How does a small binder grip a surface where greasy side chains sit among charges and exposed backbone? That is the problem posed by the UPF0235 protein CM15mP3_10440 from Candidatus Poseidoniales. The site spans helices, strands and loops, and any polar group buried there needs a partner to replace the water it loses.

Target sequence: MEFYDCLQNTLSGAILIAVHVTPGAKHSGILGYDRWTKNLRIAVRAQAEGGKANNAVIHVLAELLNVAKSNLEITAGQRTRSKKIMISDCDIQLIKKALDRILS

Starting nanobody (VHH): QVQLQESGGGLVQSGGSLRLSCAASRNSPIFMLMGWYRQAPGNQRELVASIEFLGDTEYVDSVKGRFTISRDIAENTVYLQMNSLNPEDTAVYYCKGDRSILIREESYWGKGTQVTVSS

The two are predicted to dock like this:
């Protein structure tokens, strides 16, 4: 599936997911996949300031992937809408299955 | 094809309780917003309760405190616990699922389940 290109394996065995975040939305959830930037598009109700949107993005991904929030960490783009998020202790096939249910 | 199937309707006496369930078919996407609507004869279909992906809920005023919407994302199922029912709650109850909250308004409806509250 083309949208799997938002995922990247790391040497440590963790997985990176590329996302684009729209803060201040009416509803939180997955907006879709951007094939040009290879980002999963996420909307959150939280505003951008004070790390609130970052916390909300982690919550969306934890629910989508059925993983603990502690297994998710923003590793790039802390202050920007385009972010890289590390997923620890999760099988990439489970992540792909979750994306299939949203984007297929 | 995406299909939503309601269950749990029936006849109940005033003051009673019912629990409605709505299951999405096996190949359905995960919905970003799900809700329950109802329609009594001669009336327009109205929102009863909705729940978004992260669990935030909304209720019409007439059911607040009596009805509770919940969902199981993994099972792609939404529930409506209806307590303290009165005859004015009598209607066909419909499940709705929305796949996208912004770009594509793909909405899916169940066939409905009858709820009848006797005095």

Numbering runs sequentially along each chain rather than by an antibody scheme. All structures and binding effects here are computed, not measured.

## Phe53Tyr

Does Phe53Tyr, in the binder's CDR2 loop, improve recognition of the target?

Prediction: No, recognition worsens. Phe53 rests against the target's helical residues Val60, Glu63 and Leu64. Tyrosine adds only a hydroxyl, but the variant has no reliable modelled position, so the cause stays uncertain.

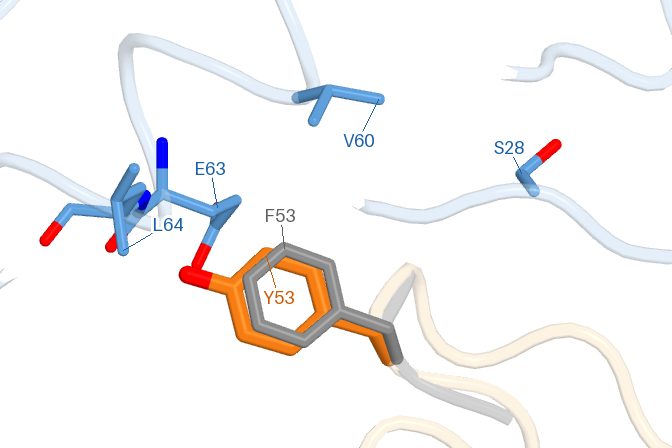
Phe53Tyr, with the old side chain in gray, the new one in orange, and target Ser28, Val60, Glu63 and Leu64 in blue. In every panel, a dashed line is a polar contact in that particular model; a bond that most other predictions lack is treated as absent in the text.

## Met32Ile

Does Met32Ile in CDR1 give better affinity than the starting design has?

Prediction: No, poorer affinity. Met32 lies against target strand residues Gly29 and Ile30. A flexible methionine may fit there better than a branched isoleucine, though the new complex is too uncertain to confirm it.

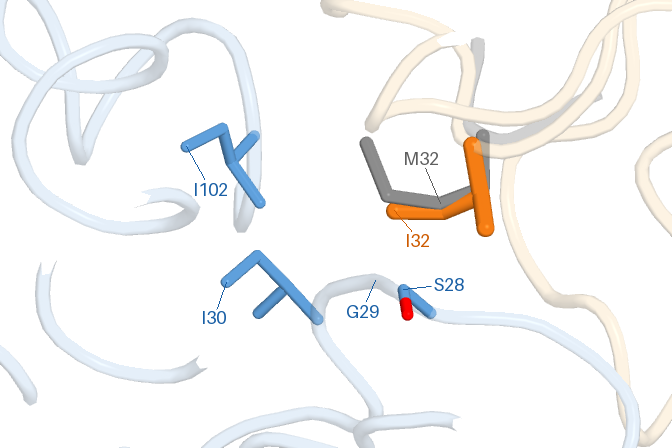
Met32Ile beside target Ser28, Gly29, Ile30 and Ile102.

## Phe53Trp

Does Phe53Trp give the target a stronger partner?

Prediction: No, a weaker one. The larger ring may be hard to accommodate where phenylalanine meets target Val60, Glu63 and Leu64, but no dependable structure emerges to show this.

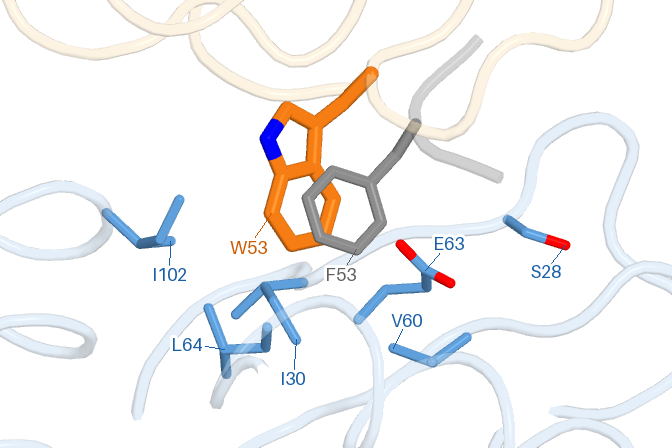
Phe53Trp with target residues including Val60, Glu63, Leu64 and Ile102.

## Ile101His

What's the call on Ile101His in CDR3: keep, cut, or indifferent?

Prediction: Keep; binding improves. Ile101 leans on target His27 and Leu31, whereas the more polar histidine only grazes Leu31. Elsewhere, binder Leu102 gains contact with target Arg41, and binder Ile30 loses its backbone hydrogen bond to target Arg101. The benefit may come from the loop settling differently, since histidine's own contacts don't explain it. This swap carries forward.

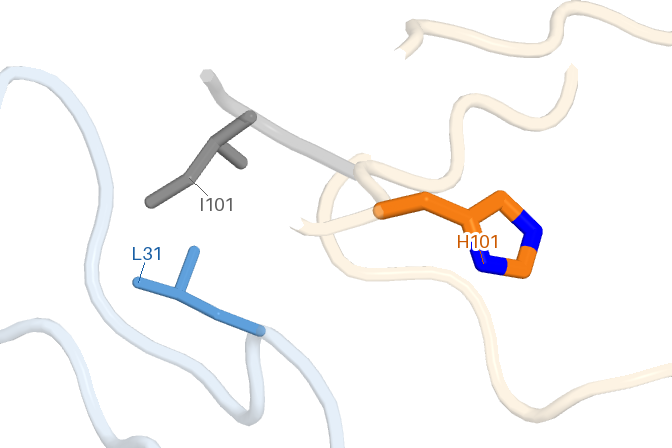
Ile101His near target Leu31, with the old binder laid onto the new pose.

## Leu54Thr

Does Leu54Thr in CDR2 confer improved recognition?

Prediction: No, recognition worsens. Leu54 spans target Ser28, His59 and Val60. Threonine is shorter and more polar and may cover that patch less well, although this variant cannot be placed with confidence.

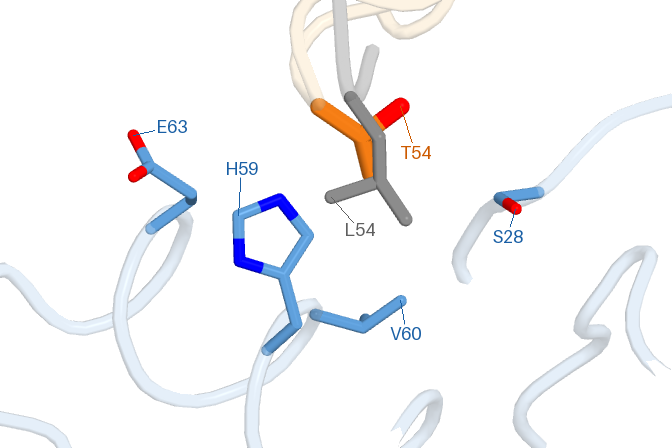
Leu54Thr beside target Ser28, His59, Val60 and Glu63.

## Glu52Asp

Does Glu52Asp in CDR2 give better affinity than the best design so far?

Prediction: Yes, far better affinity. Glu52 touches target His27 and Arg45, with a hydrogen bond to the first and a salt bridge to the second. Aspartate, one carbon shorter, gives up both bonds, nestles against target His27 and Ser28, and hydrogen-bonds to the Ser28 backbone.

Binder Ile30 also regains its backbone bond with target Arg101, and binder Met32 picks up target Ile30 and Ile102. The shorter acid plausibly lets the whole binding face seat more closely. Asp52 joins His101 in the best design so far.

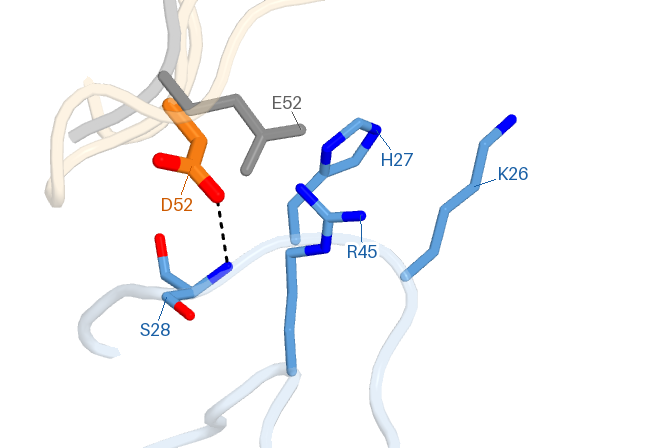
Glu52Asp among target Lys26, His27, Ser28 and Arg45.

## Leu54Phe

Would Leu54Phe make the nanobody a stronger partner?

Prediction: No, a far weaker one. Leucine's contacts with target Ser28, His59 and Val60 give way to an unreliable arrangement. Phenylalanine is also hydrophobic, so its size or flat shape may be the trouble.

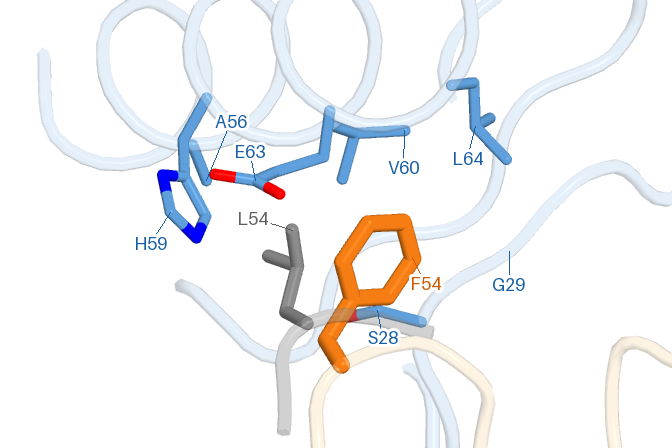
Leu54Phe with target residues including Ser28, Ala56, His59 and Val60.

## Phe53Tyr alongside Asp52 and His101

With Asp52 and His101 in the binder, is Phe53Tyr a keep, a cut, or indifferent?

Prediction: Indifferent; binding is flat. Both residues make a backbone hydrogen bond with target Ser28 and touch target Gly29, Val60 and Glu63. Tyrosine trades packing against target Leu64 for a hydrogen bond to its backbone, apparently an even exchange. The same swap hurts the starting design, so context matters. Phe53 stays in this round.

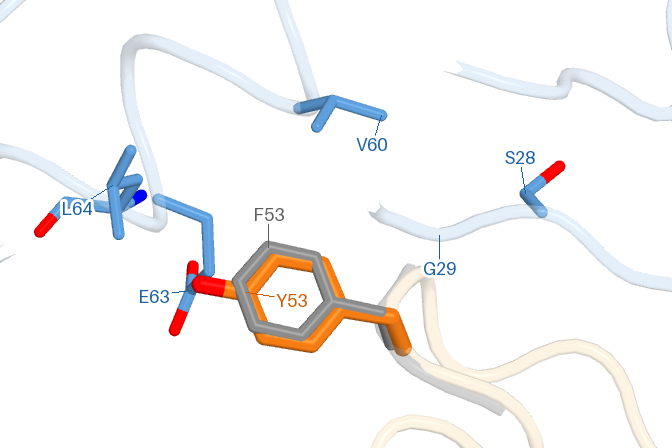
Phe53Tyr beside target Ser28, Gly29, Val60, Glu63 and Leu64.

## Ser100Asn

Does Ser100Asn in CDR3 improve recognition?

Prediction: No, recognition worsens sharply. Ser100 touches target Leu31 and hydrogen-bonds to the backbone of target Leu31 and Gly32. Asparagine bonds to the backbone of target Ile30 instead. Binder Met32 loses target Gly29 and Ile30, and binder Ile30 loses target Ile102, while new contacts form with target Ser28, Glu63 and Leu64. The longer side chain may push the binder out of register with the strand.

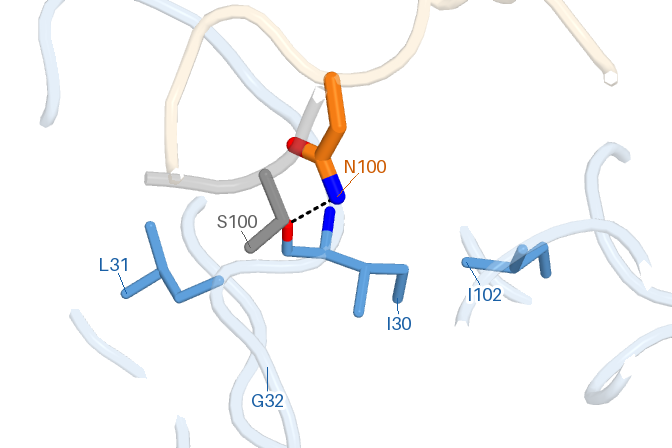
Ser100Asn near target Ile30, Leu31, Gly32 and Ile102.

## Asp56Glu

Does Asp56Glu in CDR2 bring better affinity?

Prediction: No, poorer affinity. Asp56 forms a salt bridge with target Arg45. Glutamate still touches that arginine but loses the bridge. This swap alone cannot separate the cost of the lost pairing from that of fitting a longer acid.

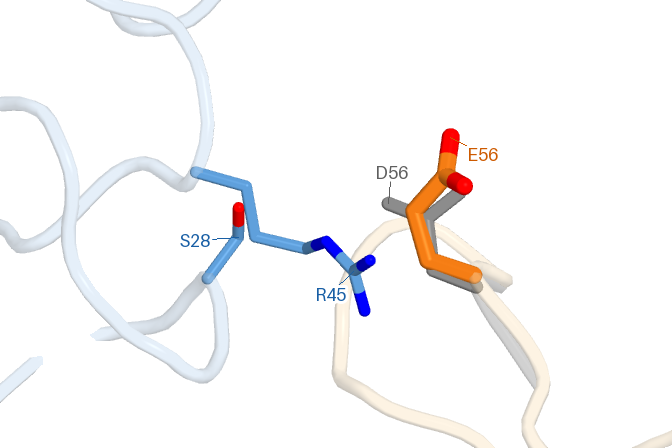
Asp56Glu beside target Ser28 and Arg45.

## Ser100Arg

Does the target get a stronger partner with Ser100Arg?

Prediction: No, a weaker one. Arginine keeps contact with target Leu31 but makes neither of serine's hydrogen bonds to the strand. A long, charged side chain is probably awkward so close to the target's backbone.

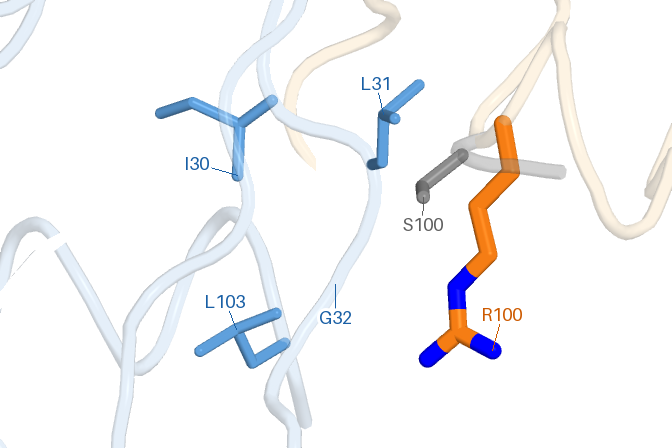
Ser100Arg with target Ile30, Leu31, Gly32 and Leu103.

## Pro29Glu

Pro29Glu in CDR1: keep, cut, or indifferent?

Prediction: Cut; binding worsens. Proline and glutamate both merely brush target Arg101, and no salt bridge forms. Binder Asn27 and Arg99 gain hydrogen bonds to that residue, so the contacts don't account for the decline. Losing proline's stiffening of the loop is one possibility.

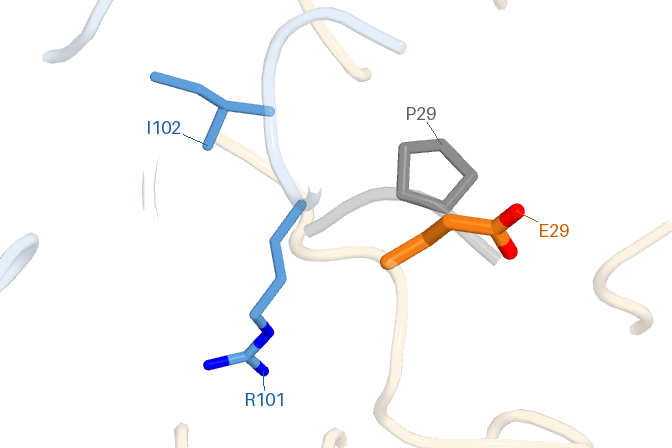
Pro29Glu near target Arg101 and Ile102.

## Leu54Thr alongside Asp52

Does Leu54Thr improve recognition now that the binder carries Asp52?

Prediction: No, recognition is far worse. Threonine retains leucine's contacts with target Ser28 and Val60 but no longer reaches His59. Together with the phenylalanine result, this suggests that the patch needs leucine's reach without extra bulk.

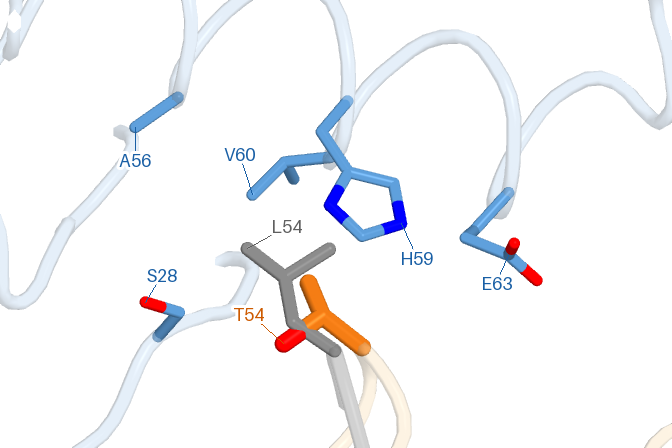
Leu54Thr among target Ser28, Ala56, His59, Val60 and Glu63.

## Asp56Ala

Does Asp56Ala give better affinity than the best design so far?

Prediction: No, about equal affinity. Alanine touches target Arg45 without aspartate's salt bridge, and binder Ile103 gains contact with target Gly32. The bridge therefore looks dispensable, which points to length as glutamate's likelier problem. Asp56 is retained.

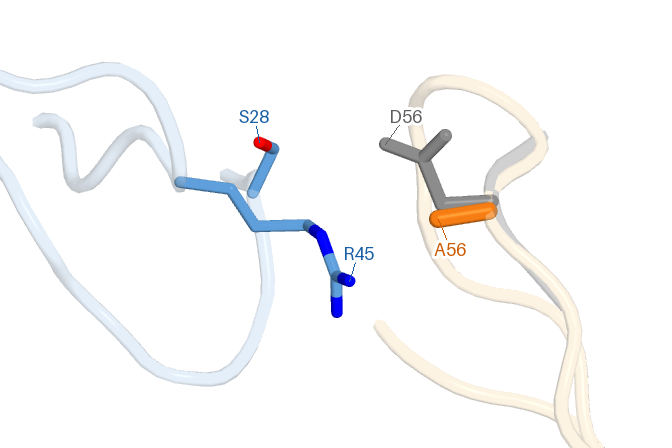
Asp56Ala beside target Ser28 and Arg45.

## Phe53Val

Could Phe53Val give the target a stronger partner?

Prediction: Yes, a stronger partner. Valine touches only target Leu64, giving up phenylalanine's contacts with target Gly29, Val60 and Glu63 and its backbone bond to Ser28. Binder Met32 now reaches target Leu64 too, while binder Ile30 loses target Ile102 and binder Asp52 loses target His27. The contacts alone don't explain the gain, though a smaller side chain may relieve crowding. Val53 carries forward.

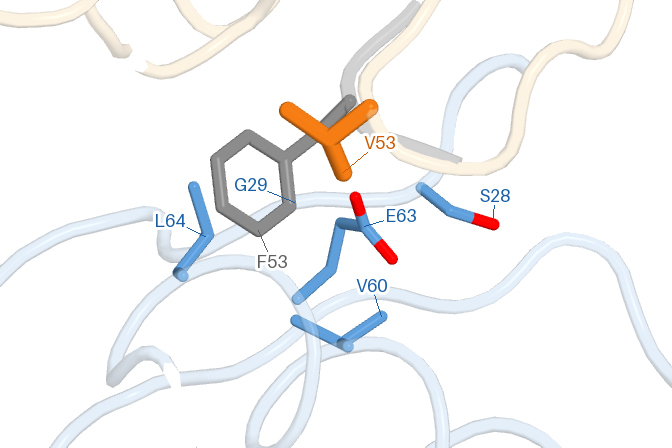
Phe53Val with target Ser28, Gly29, Val60, Glu63 and Leu64.

## Leu102Asn

What's the verdict on Leu102Asn in CDR3: keep, cut, or indifferent?

Prediction: Indifferent; binding is flat. Leu102 makes a backbone hydrogen bond with target Leu31 and lies against target Leu31, Gly32 and Arg41. Asparagine keeps only the packing against Leu31, suggesting that the rest adds little overall. Leucine stays.

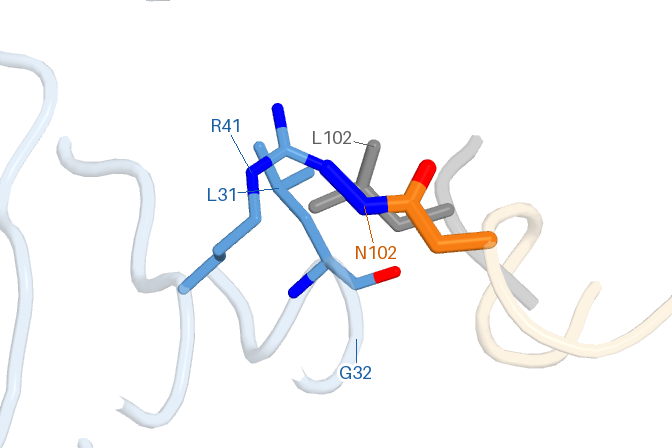
Leu102Asn near target Leu31, Gly32 and Arg41.

## Ser100Thr

Does Ser100Thr confer improved recognition?

Prediction: No; recognition is essentially unaffected. Threonine still touches target Leu31 but lacks serine's hydrogen bond to its backbone. Set beside asparagine and arginine, this suggests that compactness matters more than that bond. Serine stays.

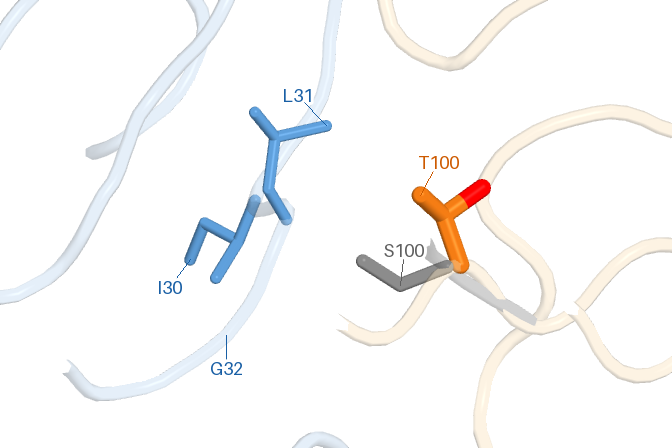
Ser100Thr beside target Ile30, Leu31 and Gly32.

## Ile103Leu

Does Ile103Leu in CDR3 deliver better affinity?

Prediction: No, about equal affinity. Isoleucine touches only target Gly32, while leucine also reaches target Leu31, Tyr33, Asp34 and Arg41. However, binder Leu102 loses its packing against target Leu31, Gly32 and Arg41. One neighbor seems to replace the other, and the swap is not adopted.

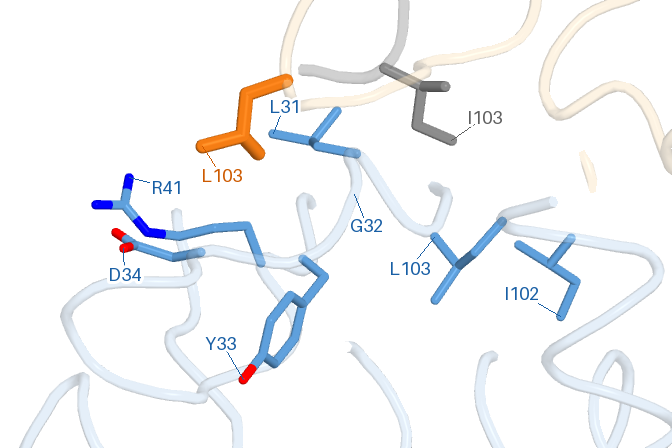
Ile103Leu with target residues including Leu31, Gly32, Tyr33, Asp34 and Arg41.

## Glu58Met

Does Glu58Met in CDR2 make a stronger partner than the best design so far?

Prediction: No, a weaker one. Glu58 skims target Lys26 and His27, whereas methionine finds no lasting contact. Loss of a loose attraction to the lysine may contribute, but the contacts offer little evidence.

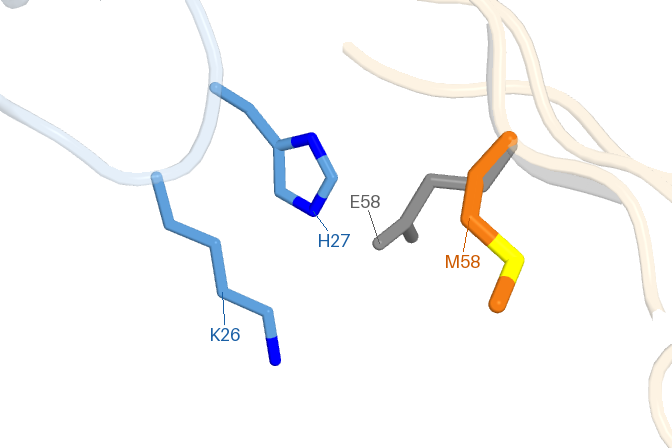
Glu58Met near target Lys26 and His27.

## The resulting design

The best design overall combines Glu52Asp, Phe53Val and Ile101His. It is predicted to bind far better than the starting nanobody, and its interface is modelled with confidence.

Final sequence: QVQLQESGGGLVQSGGSLRLSCAASRNSPIFMLMGWYRQAPGNQRELVASIDVLGDTEYVDSVKGRFTISRDIAENTVYLQMNSLNPEDTAVYYCKGDRSHLIREESYWGKGTQVTVSS

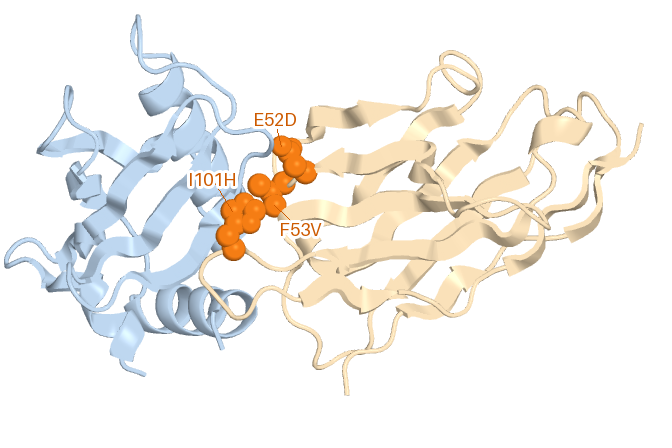
The whole final complex, with the target in pale blue, the binder in pale orange, and the side chains that differ from the start as orange spheres.

## What this target wants

The predictions favor compact side chains and hydrogen bonds to the target's backbone. In CDR2, that means a short acid at binder position 52 against target Ser28, a small hydrophobic residue at 53 against target Leu64, and leucine at 54 across target Ser28, His59 and Val60. Salt bridges to target Arg45 appear optional.

In CDR1, they favor proline at 29 and a flexible methionine at 32, which reaches both strand and helices, while binder Ile30 bonds to the backbone of target Arg101. In CDR3, Arg99 bonds to the backbone of target Ile102 and Ser104, and the preferred residues against target Leu31 are serine or threonine at 100 and histidine at 101. Binder positions 102 and 103 each tolerate the swap tried.

On the binder, the predictions argue against enlarging the ring at 53, threonine or phenylalanine at 54, isoleucine at 32, a longer acid at 56, methionine at 58, and longer side chains at 100. At this site, modelled binding seems to reward a comfortable fit more than added contacts.